# Design review of a minibinder for an NAD(P)-binding domain-containing protein

Target, an NAD(P)-binding domain-containing protein: MKIIVFGATGNTGKRVLALGIKKGYEMTVFVRNPEKLYEQQGDQVAGQVKVVTQNIMDPQSVHESLSHQDAAVIAAGNVSQGEEFIRIVDNIVTQCEDHPLFSGRVWLMGGAGLLEIPHVRIMGNDLPGFPPMFQFHNQNLNRLQQTKLDWSIMCPGTMVDAIEESTSDSMHITEDILPLPFSENVRELSEAELAAHLFNRMQELNVAYEDVANCILNHLEVGGPFKGKRIGIAYRREM

Starting minibinder: SIMRMIKGYLNMIKHMNDDPEDVVLKAWLVEKLVKLVQEAGGDEEVMKKLSEEQKEIYKEAKKEVEERKKKRQ

Here is the predicted structure of the unmutated complex.
Amino acid sequence: MKIIVFGATGNTGKRVLALGIKKGYEMTVFVRNPEKLYEQQGDQVAGQVKVVTQNIMDPQSVHESLSHQDAAVIAAGNVSQGEEFIRIVDNIVTQCEDHPLFSGRVWLMGGAGLLEIPHVRIMGNDLPGFPPMFQFHNQNLNRLQQTKLDWSIMCPGTMVDAIEESTSDSMHITEDILPLPFSENVRELSEAELAAHLFNRMQELNVAYEDVANCILNHLEVGGPFKGKRIGIAYRREM
Amino acid sequence: SIMRMIKGYLNMIKHMNDDPEDVVLKAWLVEKLVKLVQEAGGDEEVMKKLSEEQKEIYKEAKKEVEERKKKRQ
């Protein structure tokens, strides 16, 4: 499989790259400045990875980089960049749309606030007291929903370098809803009470970057079960 | 209740890392946390209802807000 990674020097992107190489995928990375890439991955990247050194905001460069790719992983940008984040994602998504030499398979990094609370089906980002910058994830979701791309959004909680009490075999993966058990009694809570409840449980969504990257790399096929889905990921508590 | 939200923000702050996104998010949460504490009756009243760990997170958050104010001057 031929995989292109945008944001390959970021915390998630670098694990997607490293694991993609280990899995034997033909990896392409799109970077502005490759020095950080070589520092993080070592000289082996120069011999094993196609490096596209260009500006992510240049439409033509992004378009050309997508030719003959079997999937794109968009790990570039973050909500702290504000409108810049929206423009980065919009450019990449625009160049993916109707591209005759691209598969149409796209993963985008989102956040757990895009997932709905079970039973009440309220998106976390829409609850009162949630940081307004998370609404940039909602804008990117809306952008993808307007496309015919085979898209999925990875919606992790707080990502960490390692998880002390977990293994890869204990993952709980969900579609569109939070990967946490909720009592039906949450129907009796106000939105403010739901927000406080969720904020006090955010640590249950902690997940290692490598486990997020592995989930993405195991679900790259066109027409797979995650087409058009927001993907929740957490460690399984009750097996 | 306002105390559950205060504890929720402290919990989020506790689990943040040094990524650029988390730095900005933490700054926002810390400012809102200080405002919520004042609304809940101020430091003395709120601190009585916090665990020792929660108190430490709050104290560090206040220190960060104060340091940011000094840098703007």

The binder met the target with two helices and the loop between them. Helix 1 lay against the target helix carrying Phe199, Asn200, Met202 and Gln203. The loop reached target Asn11, Met159 and Tyr209, while helix 2 covered the largely nonpolar stretch from Phe130 to Phe134 and the neighbouring Asn78, Val79 and Ser80. The binder had 73 residues, so all higher numbers belong to the target, and all mutations were in the binder.

All structures and binding effects described here were computed, and none was measured.

Candidate 1. Arg4Glu and Leu29Ile were made together. In helix 1, Arg4 had hydrogen-bonded through its backbone to target Asn200, and in helix 2, Leu29 had grazed Pro131. The pair was predicted to stabilize the complex and became the running best. Glu4 lay only lightly against Ala196 and Asn200, and Ile29 had no consistent partner. These contacts did not explain the gain, and neither mutation could be credited alone.

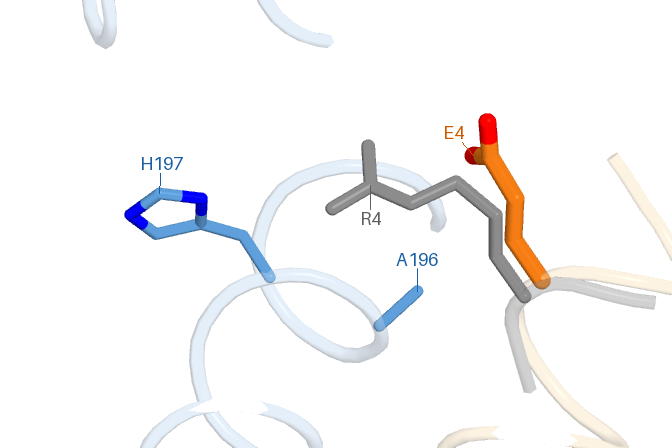
Arg4Glu beside target Ala196 and His197, with the old side chain in gray, the new one in orange and target residues in blue. These views use one predicted model apiece and draw its polar contacts as dashes; the discussion ignores those that don't recur across predictions.

Candidate 2. Glu21Asp shortened a helix 2 side chain that had rested on target Val79. Computed binding went down, and Glu21 stayed. Asp21 packed against and hydrogen-bonded to Asn78, and its backbone bonded to Ser80. Binder Asp19 gained a bond to target Asn11, while binder Asn11 lost one to the Asn200 backbone. In this background, the new polar contacts apparently did not repay what was lost.

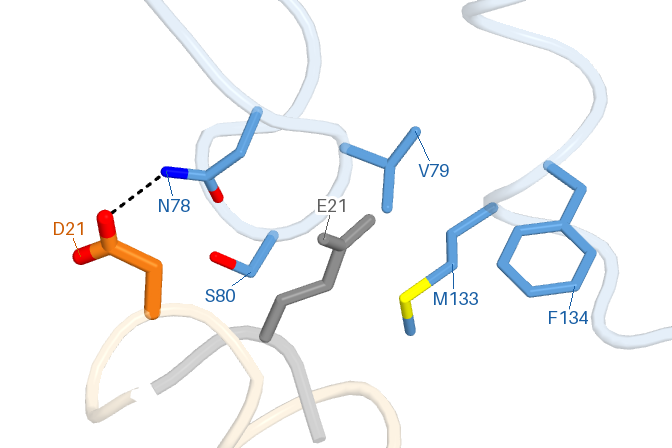
Glu21Asp with target Asn78, Val79, Ser80, Met133 and Phe134.

Candidate 3. Lys7His changed a helix 1 residue that had brushed target Asn200, and Trp28Leu replaced the helix 2 ring lying on Pro131 and Pro132. This candidate was predicted to bind far worse and was dropped. The binder shifted, leaving Leu28 against Pro131 and Phe199 and His7 without a lasting contact. Binder Met5 left Phe199, and binder Tyr9 and Asn11 each lost a bond to the target backbone. Removing the broad ring may have unseated the binder, although His7 could have contributed.

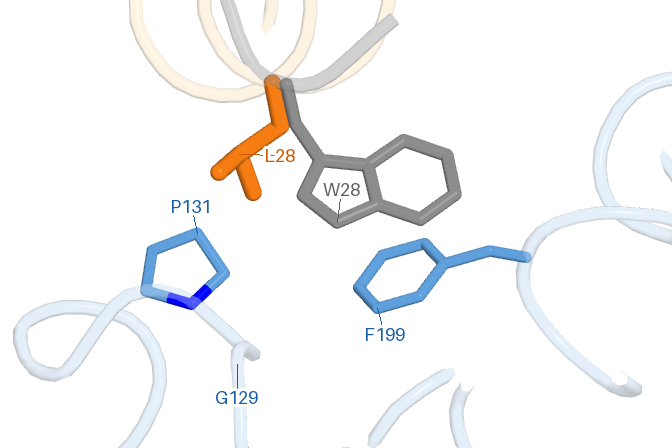
Trp28Leu near target Gly129, Pro131 and Phe199, with the old binder superimposed on the new pose.

Candidate 4. His15Tyr exchanged the helix 1 ring that packed against target Gln203. The result was a predicted gain, and Tyr15 joined the running best. Tyrosine kept the same partner, while binder Met12 picked up Pro131 and Val24 picked up Met133. The larger ring may have covered Gln203 better and helped both helices settle.

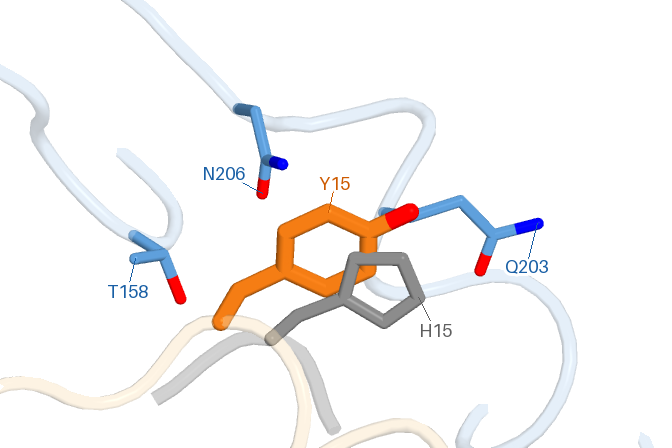
His15Tyr among target Thr158, Gln203 and Asn206.

Candidate 5. Gly8Ala added a methyl group where helix 1 had only skimmed target Phe199 and Asn200. Computed binding fell sharply, so glycine was retained. Ala8 packed against Ala196 and Phe199 and the binder loop gained hydrogen bonds, but the Glu4 backbone lost its bond to Asn200. The binder and target helices probably approached so closely here that even a methyl disturbed their fit.

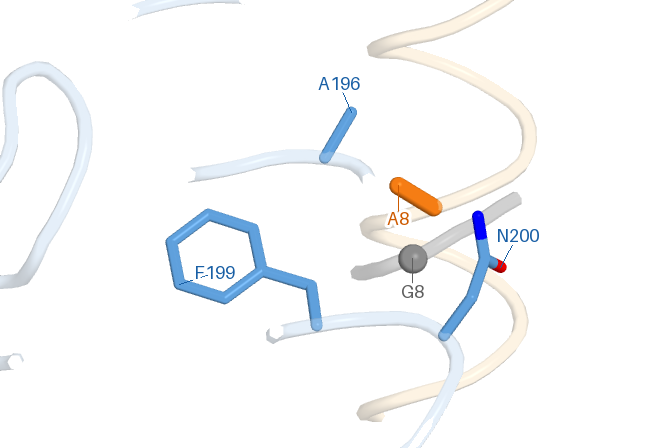
Gly8Ala facing target Ala196, Phe199 and Asn200.

Candidate 6. Tyr15Asn put a small amide in place of the ring on target Gln203. It was predicted to destabilize the complex and was not kept. Asn15 still touched Gln203 and added hydrogen bonds to Thr158 and Asn206. Polar groups must give up water to form such bonds, which may be why they seemed worth less than the aromatic surface.

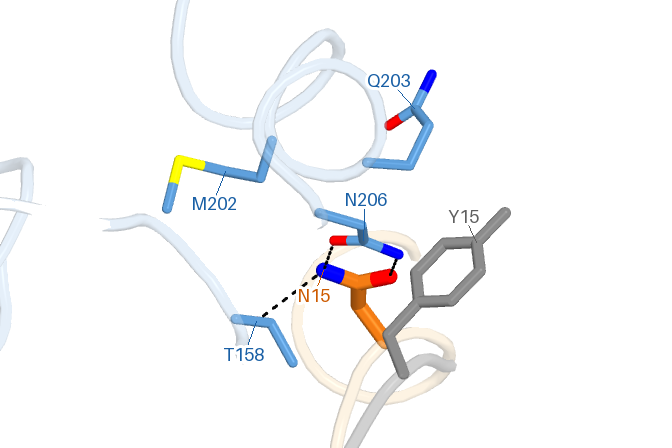
Tyr15Asn with target Thr158, Met202, Gln203 and Asn206.

Candidate 7. Glu21Asn shortened and neutralized the glutamate, which at this stage lay against target Asn78 and Val79. A predicted loss followed, leaving the running best unchanged. Asn21 remained on Asn78 and bonded through its backbone to Ser80, but no longer met Val79. Because the charged aspartate in candidate 2 had behaved similarly, lost contact with Val79 was a likelier cause than lost charge.

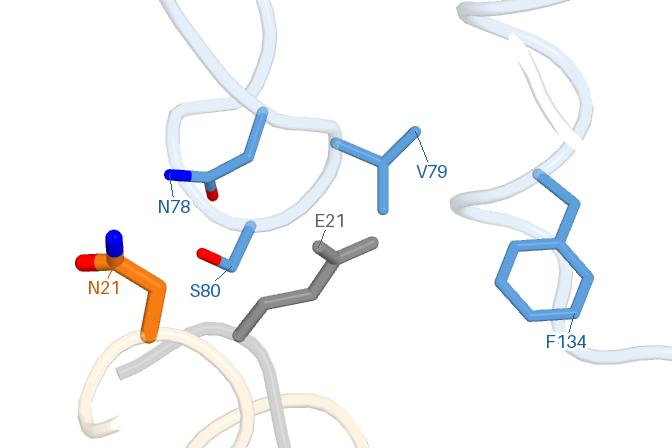
Glu21Asn beside target Asn78, Val79, Ser80 and Phe134.

Candidate 8. Met5Ala trimmed a helix 1 side chain that had covered target Ala196 and Phe199. The predicted loss was large, and Met5 stayed. Ala5 scarcely reached Ala196, and binder Val24 came away from Met133. The long, flexible methionine was probably needed to bury this nonpolar patch.

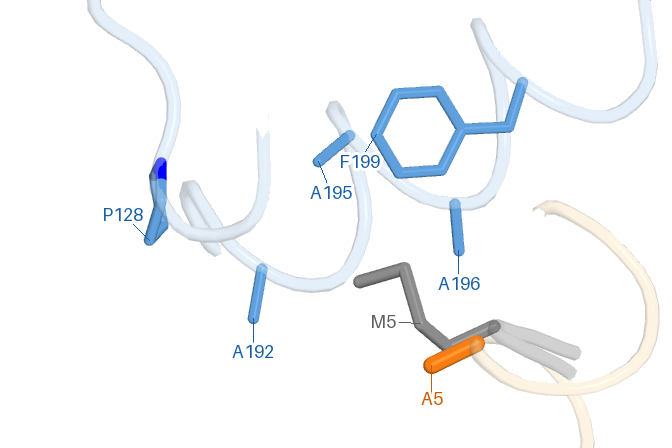
Met5Ala among target Pro128, Ala192, Ala195, Ala196 and Phe199.

Candidate 9. Asn17Ser in the loop was combined with Val24Ala in helix 2. Asn17 had no persistent contact in the running best, whereas Val24 sat on target Ser80 and Met133. The combination was predicted to bind worse and was set aside. Ser17 likewise found no partner, Ala24 only grazed Ser80, and binder Asn11 lost its hold on Asn200. Reduced packing at position 24 was a plausible cause, though this candidate did not separate the mutations.

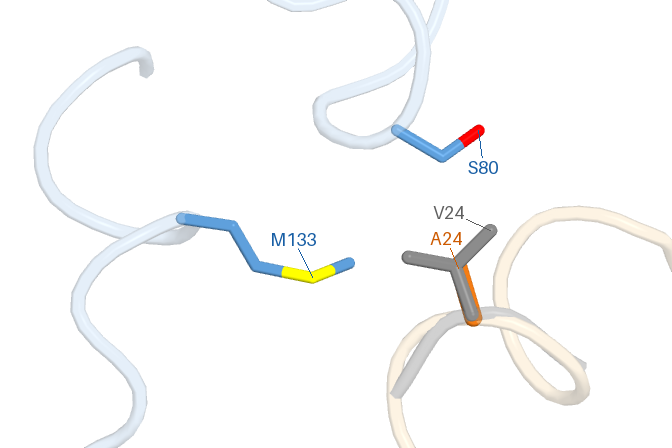
Val24Ala opposite target Ser80 and Met133.

Candidate 10. Trp28Ser removed the indole ring that lay across target Pro131 and Pro132. Computed binding dropped steeply, and tryptophan was kept. Ser28 made only glancing contact with Pro131 and Met133. Binder Ile29 moved onto Pro131, and Glu21 traded its Val79 packing for a bond to Asn78. Aromatic faces stack well on proline rings, and a small hydroxyl side chain presumably offered no substitute.

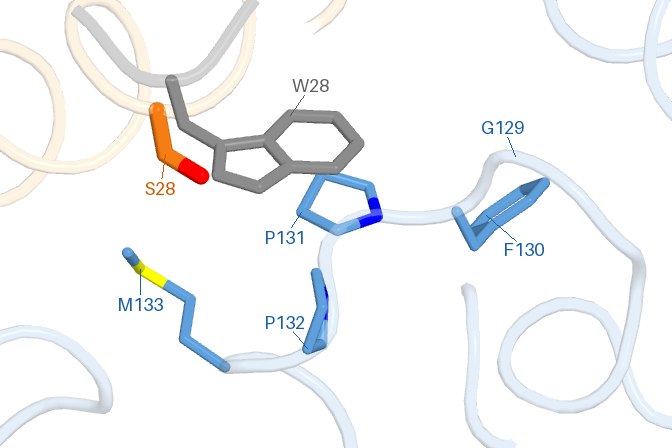
Trp28Ser along the target stretch from Gly129 to Met133.

Candidate 11. Asn11Asp turned an amide in binder helix 1 into a carboxylate. The asparagine had packed against target Asn200 and hydrogen-bonded to Gln203 and the backbones of Phe199 and Asn200. The mutation was predicted to destabilize the complex severely and was discarded. Asp11 merely rested on Gln203 with none of those bonds, while Glu4 lost its bond to Asn200 and Met12 left Pro131. Backbone carbonyls pair with hydrogen-bond donors, so the likely cause was replacing a donor with a negative charge.

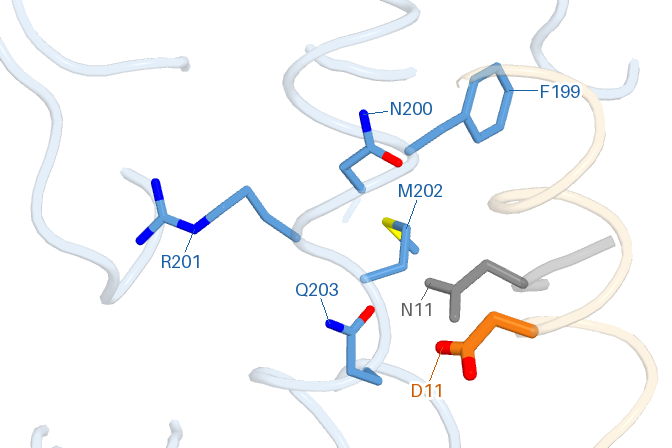
Binder Asn11Asp next to the target segment from Phe199 to Gln203.

Candidate 12. Glu4Gln and Val24Phe were tried as a pair. Glu4 had bonded through its backbone to target Asn200, and Val24 had contacted Ser80 and Met133. Computed binding declined, and neither was carried forward. Both new residues kept the old partners, but binder Met12 lost Pro131. The bulky phenylalanine may have altered the seating of the binder, although an effect of removing the charge at position 4 could not be excluded.

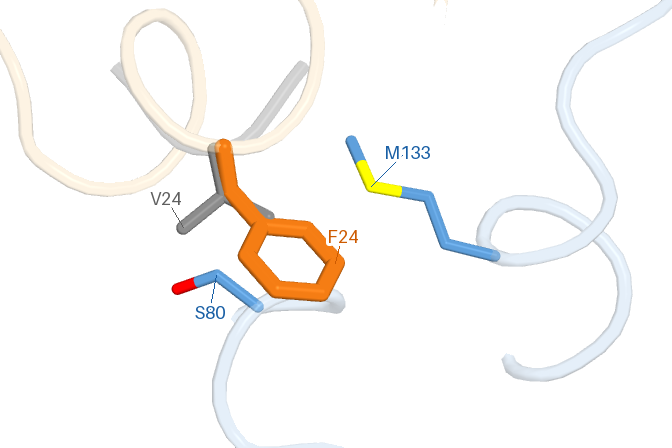
Val24Phe with target Ser80 and Met133.

Candidate 13. Tyr15Gly deleted the side chain that leaned on target Gln203. This gave a predicted loss, so Tyr15 remained. Gly15 had only a faint contact with Thr158. As with asparagine, the result suggested that a large ring was useful here, and glycine may also have loosened the helix.

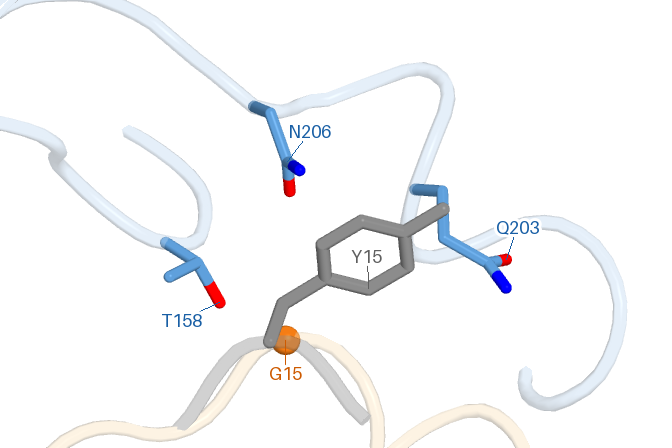
Tyr15Gly near target Thr158, Gln203 and Asn206.

Candidate 14. Asp19Tyr replaced the loop carboxylate that hydrogen-bonded to target Asn11. The candidate was predicted to bind much worse and went no further. Tyr19 packed against target Asn11 and Tyr209 and bonded to Asp161, but the original hydrogen bond was gone and binder Glu21 left Val79. A compact acceptor probably suited this spot better than a ring whose bulk could displace nearby helix 2.

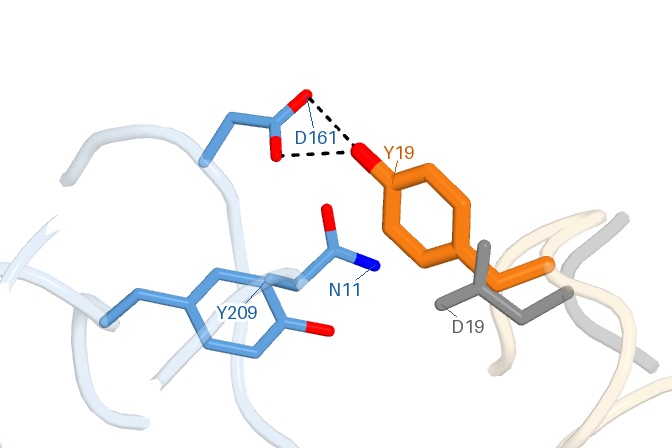
Asp19Tyr among target Asn11, Asp161 and Tyr209.

Candidate 15. Tyr9Trp enlarged a helix 1 residue that had packed against target Phe199 and hydrogen-bonded to the Gly129 backbone. A large predicted loss ruled it out. Trp9 kept Phe199 but made no bond to Gly129. Despite some new contacts elsewhere, binder Glu4, Met5 and Asn11 each lost an interaction with Phe199 or Asn200. Tyrosine seemed to bridge the two target segments with its ring and hydroxyl in a way the wider indole could not.

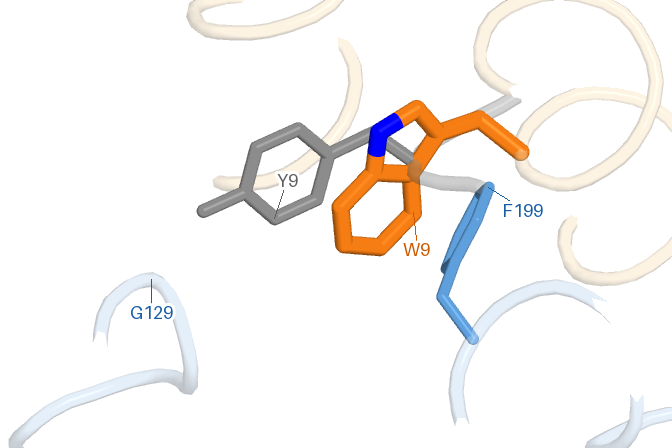
Tyr9Trp with target Gly129 and Phe199.

Candidate 16. Leu25Ala cut back a helix 2 side chain that had contacted target Pro131, Met133 and Phe134. Computed binding went up, making this the running best. Ala25 still met Pro131 and Phe134. In the binder loop, Asn17 gained packing on Thr158 and a bond to the Met159 backbone, and Asp19 bonded to Tyr209. The smaller residue may have let helix 2 and the loop sit closer to the target.

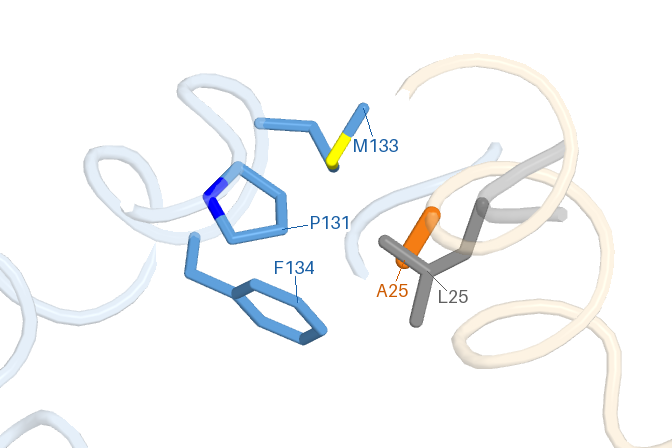
Leu25Ala facing target Pro131, Met133 and Phe134.

Candidate 17. Asn17Ser was made alone, with the asparagine now touching target Thr158 and bonded to the Met159 backbone. Predicted binding was essentially unchanged, and the running best kept Asn17. Ser17 preserved the Met159 bond. Binder Tyr15 gained a backbone bond to Asn206 and Asp22 packed against Thr158, while Asp19 lost its bond to target Asn11. Either small polar residue appeared adequate, which pointed toward Val24Ala as the cause in candidate 9, albeit in a different background.

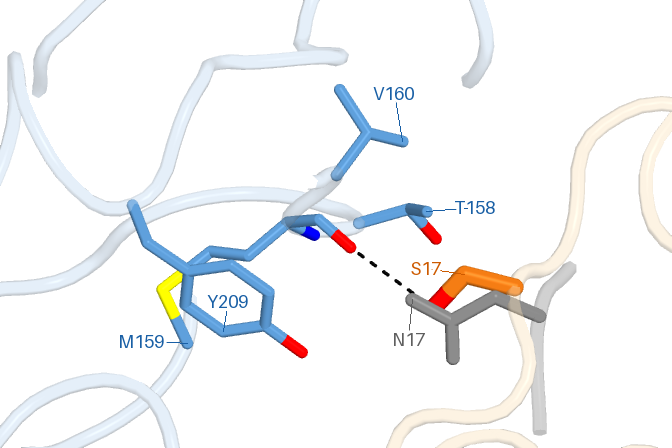
Asn17Ser beside target Thr158, Met159, Val160 and Tyr209.

Candidate 18. Glu21Asp was repeated with Tyr15 and Ala25 in place. Glu21 now packed against target Asn78, Val79 and Phe134 and hydrogen-bonded to His137 and the Val79 backbone. Computed binding held about level, and Glu21 was retained. Asp21 kept all of these contacts except Asn78. Unlike in candidate 2, the shorter acid still reached Val79, perhaps because Ala25 allowed a closer approach.

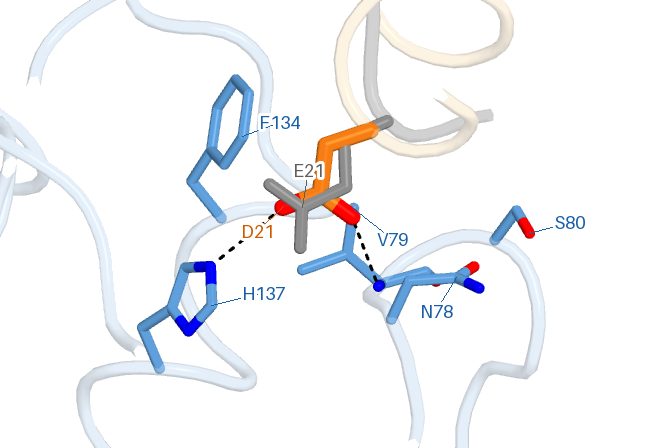
Glu21Asp with target Asn78, Val79, Ser80, Phe134 and His137.

The best design overall was candidate 16, which carried Arg4Glu, His15Tyr, Leu25Ala and Leu29Ile. It was predicted to bind far better than the starting design, and its interface was modelled with confidence.

Final sequence: SIMEMIKGYLNMIKYMNDDPEDVVAKAWIVEKLVKLVQEAGGDEEVMKKLSEEQKEIYKEAKKEVEERKKKRQ

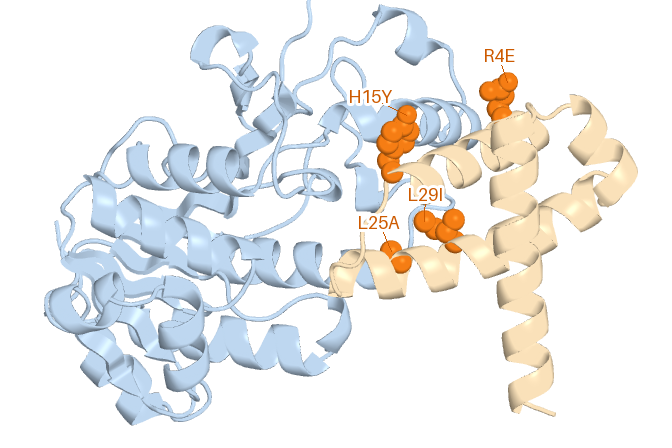
The whole final complex, with the target in pale blue, the binder in pale orange and side chains that differ from the start as orange spheres.

On binder helix 1, the predictions favored a close fit around target Phe199. That meant a long nonpolar Met5, a glycine at position 8, a Tyr9 whose hydroxyl could reach Gly129, and an amide at position 11 to donate hydrogen bonds to the target backbone. Tyrosine was the best residue tried at position 15, against Gln203. Binder Met12 also packed against Phe199 and Met202 but was never varied.

In the binder loop and helix 2, they favored a small polar residue at 17, the compact Asp19, and an acid at 21 that could reach Val79, with glutamate the more dependable across backgrounds. The target's nonpolar stretch was best matched by a small Ala25 beside the broad ring of Trp28. Valine was preferred at 24, although that evidence, like the evidence for Glu4 and Ile29, came only from paired mutations.

The changes to avoid, by these predictions, were added bulk at binder positions 8, 9 and 19, a carboxylate at 11, and small side chains at 5 and 28. Extra contacts at a mutated position often accompanied a predicted loss, so each change was best judged by how the whole interface settled around it.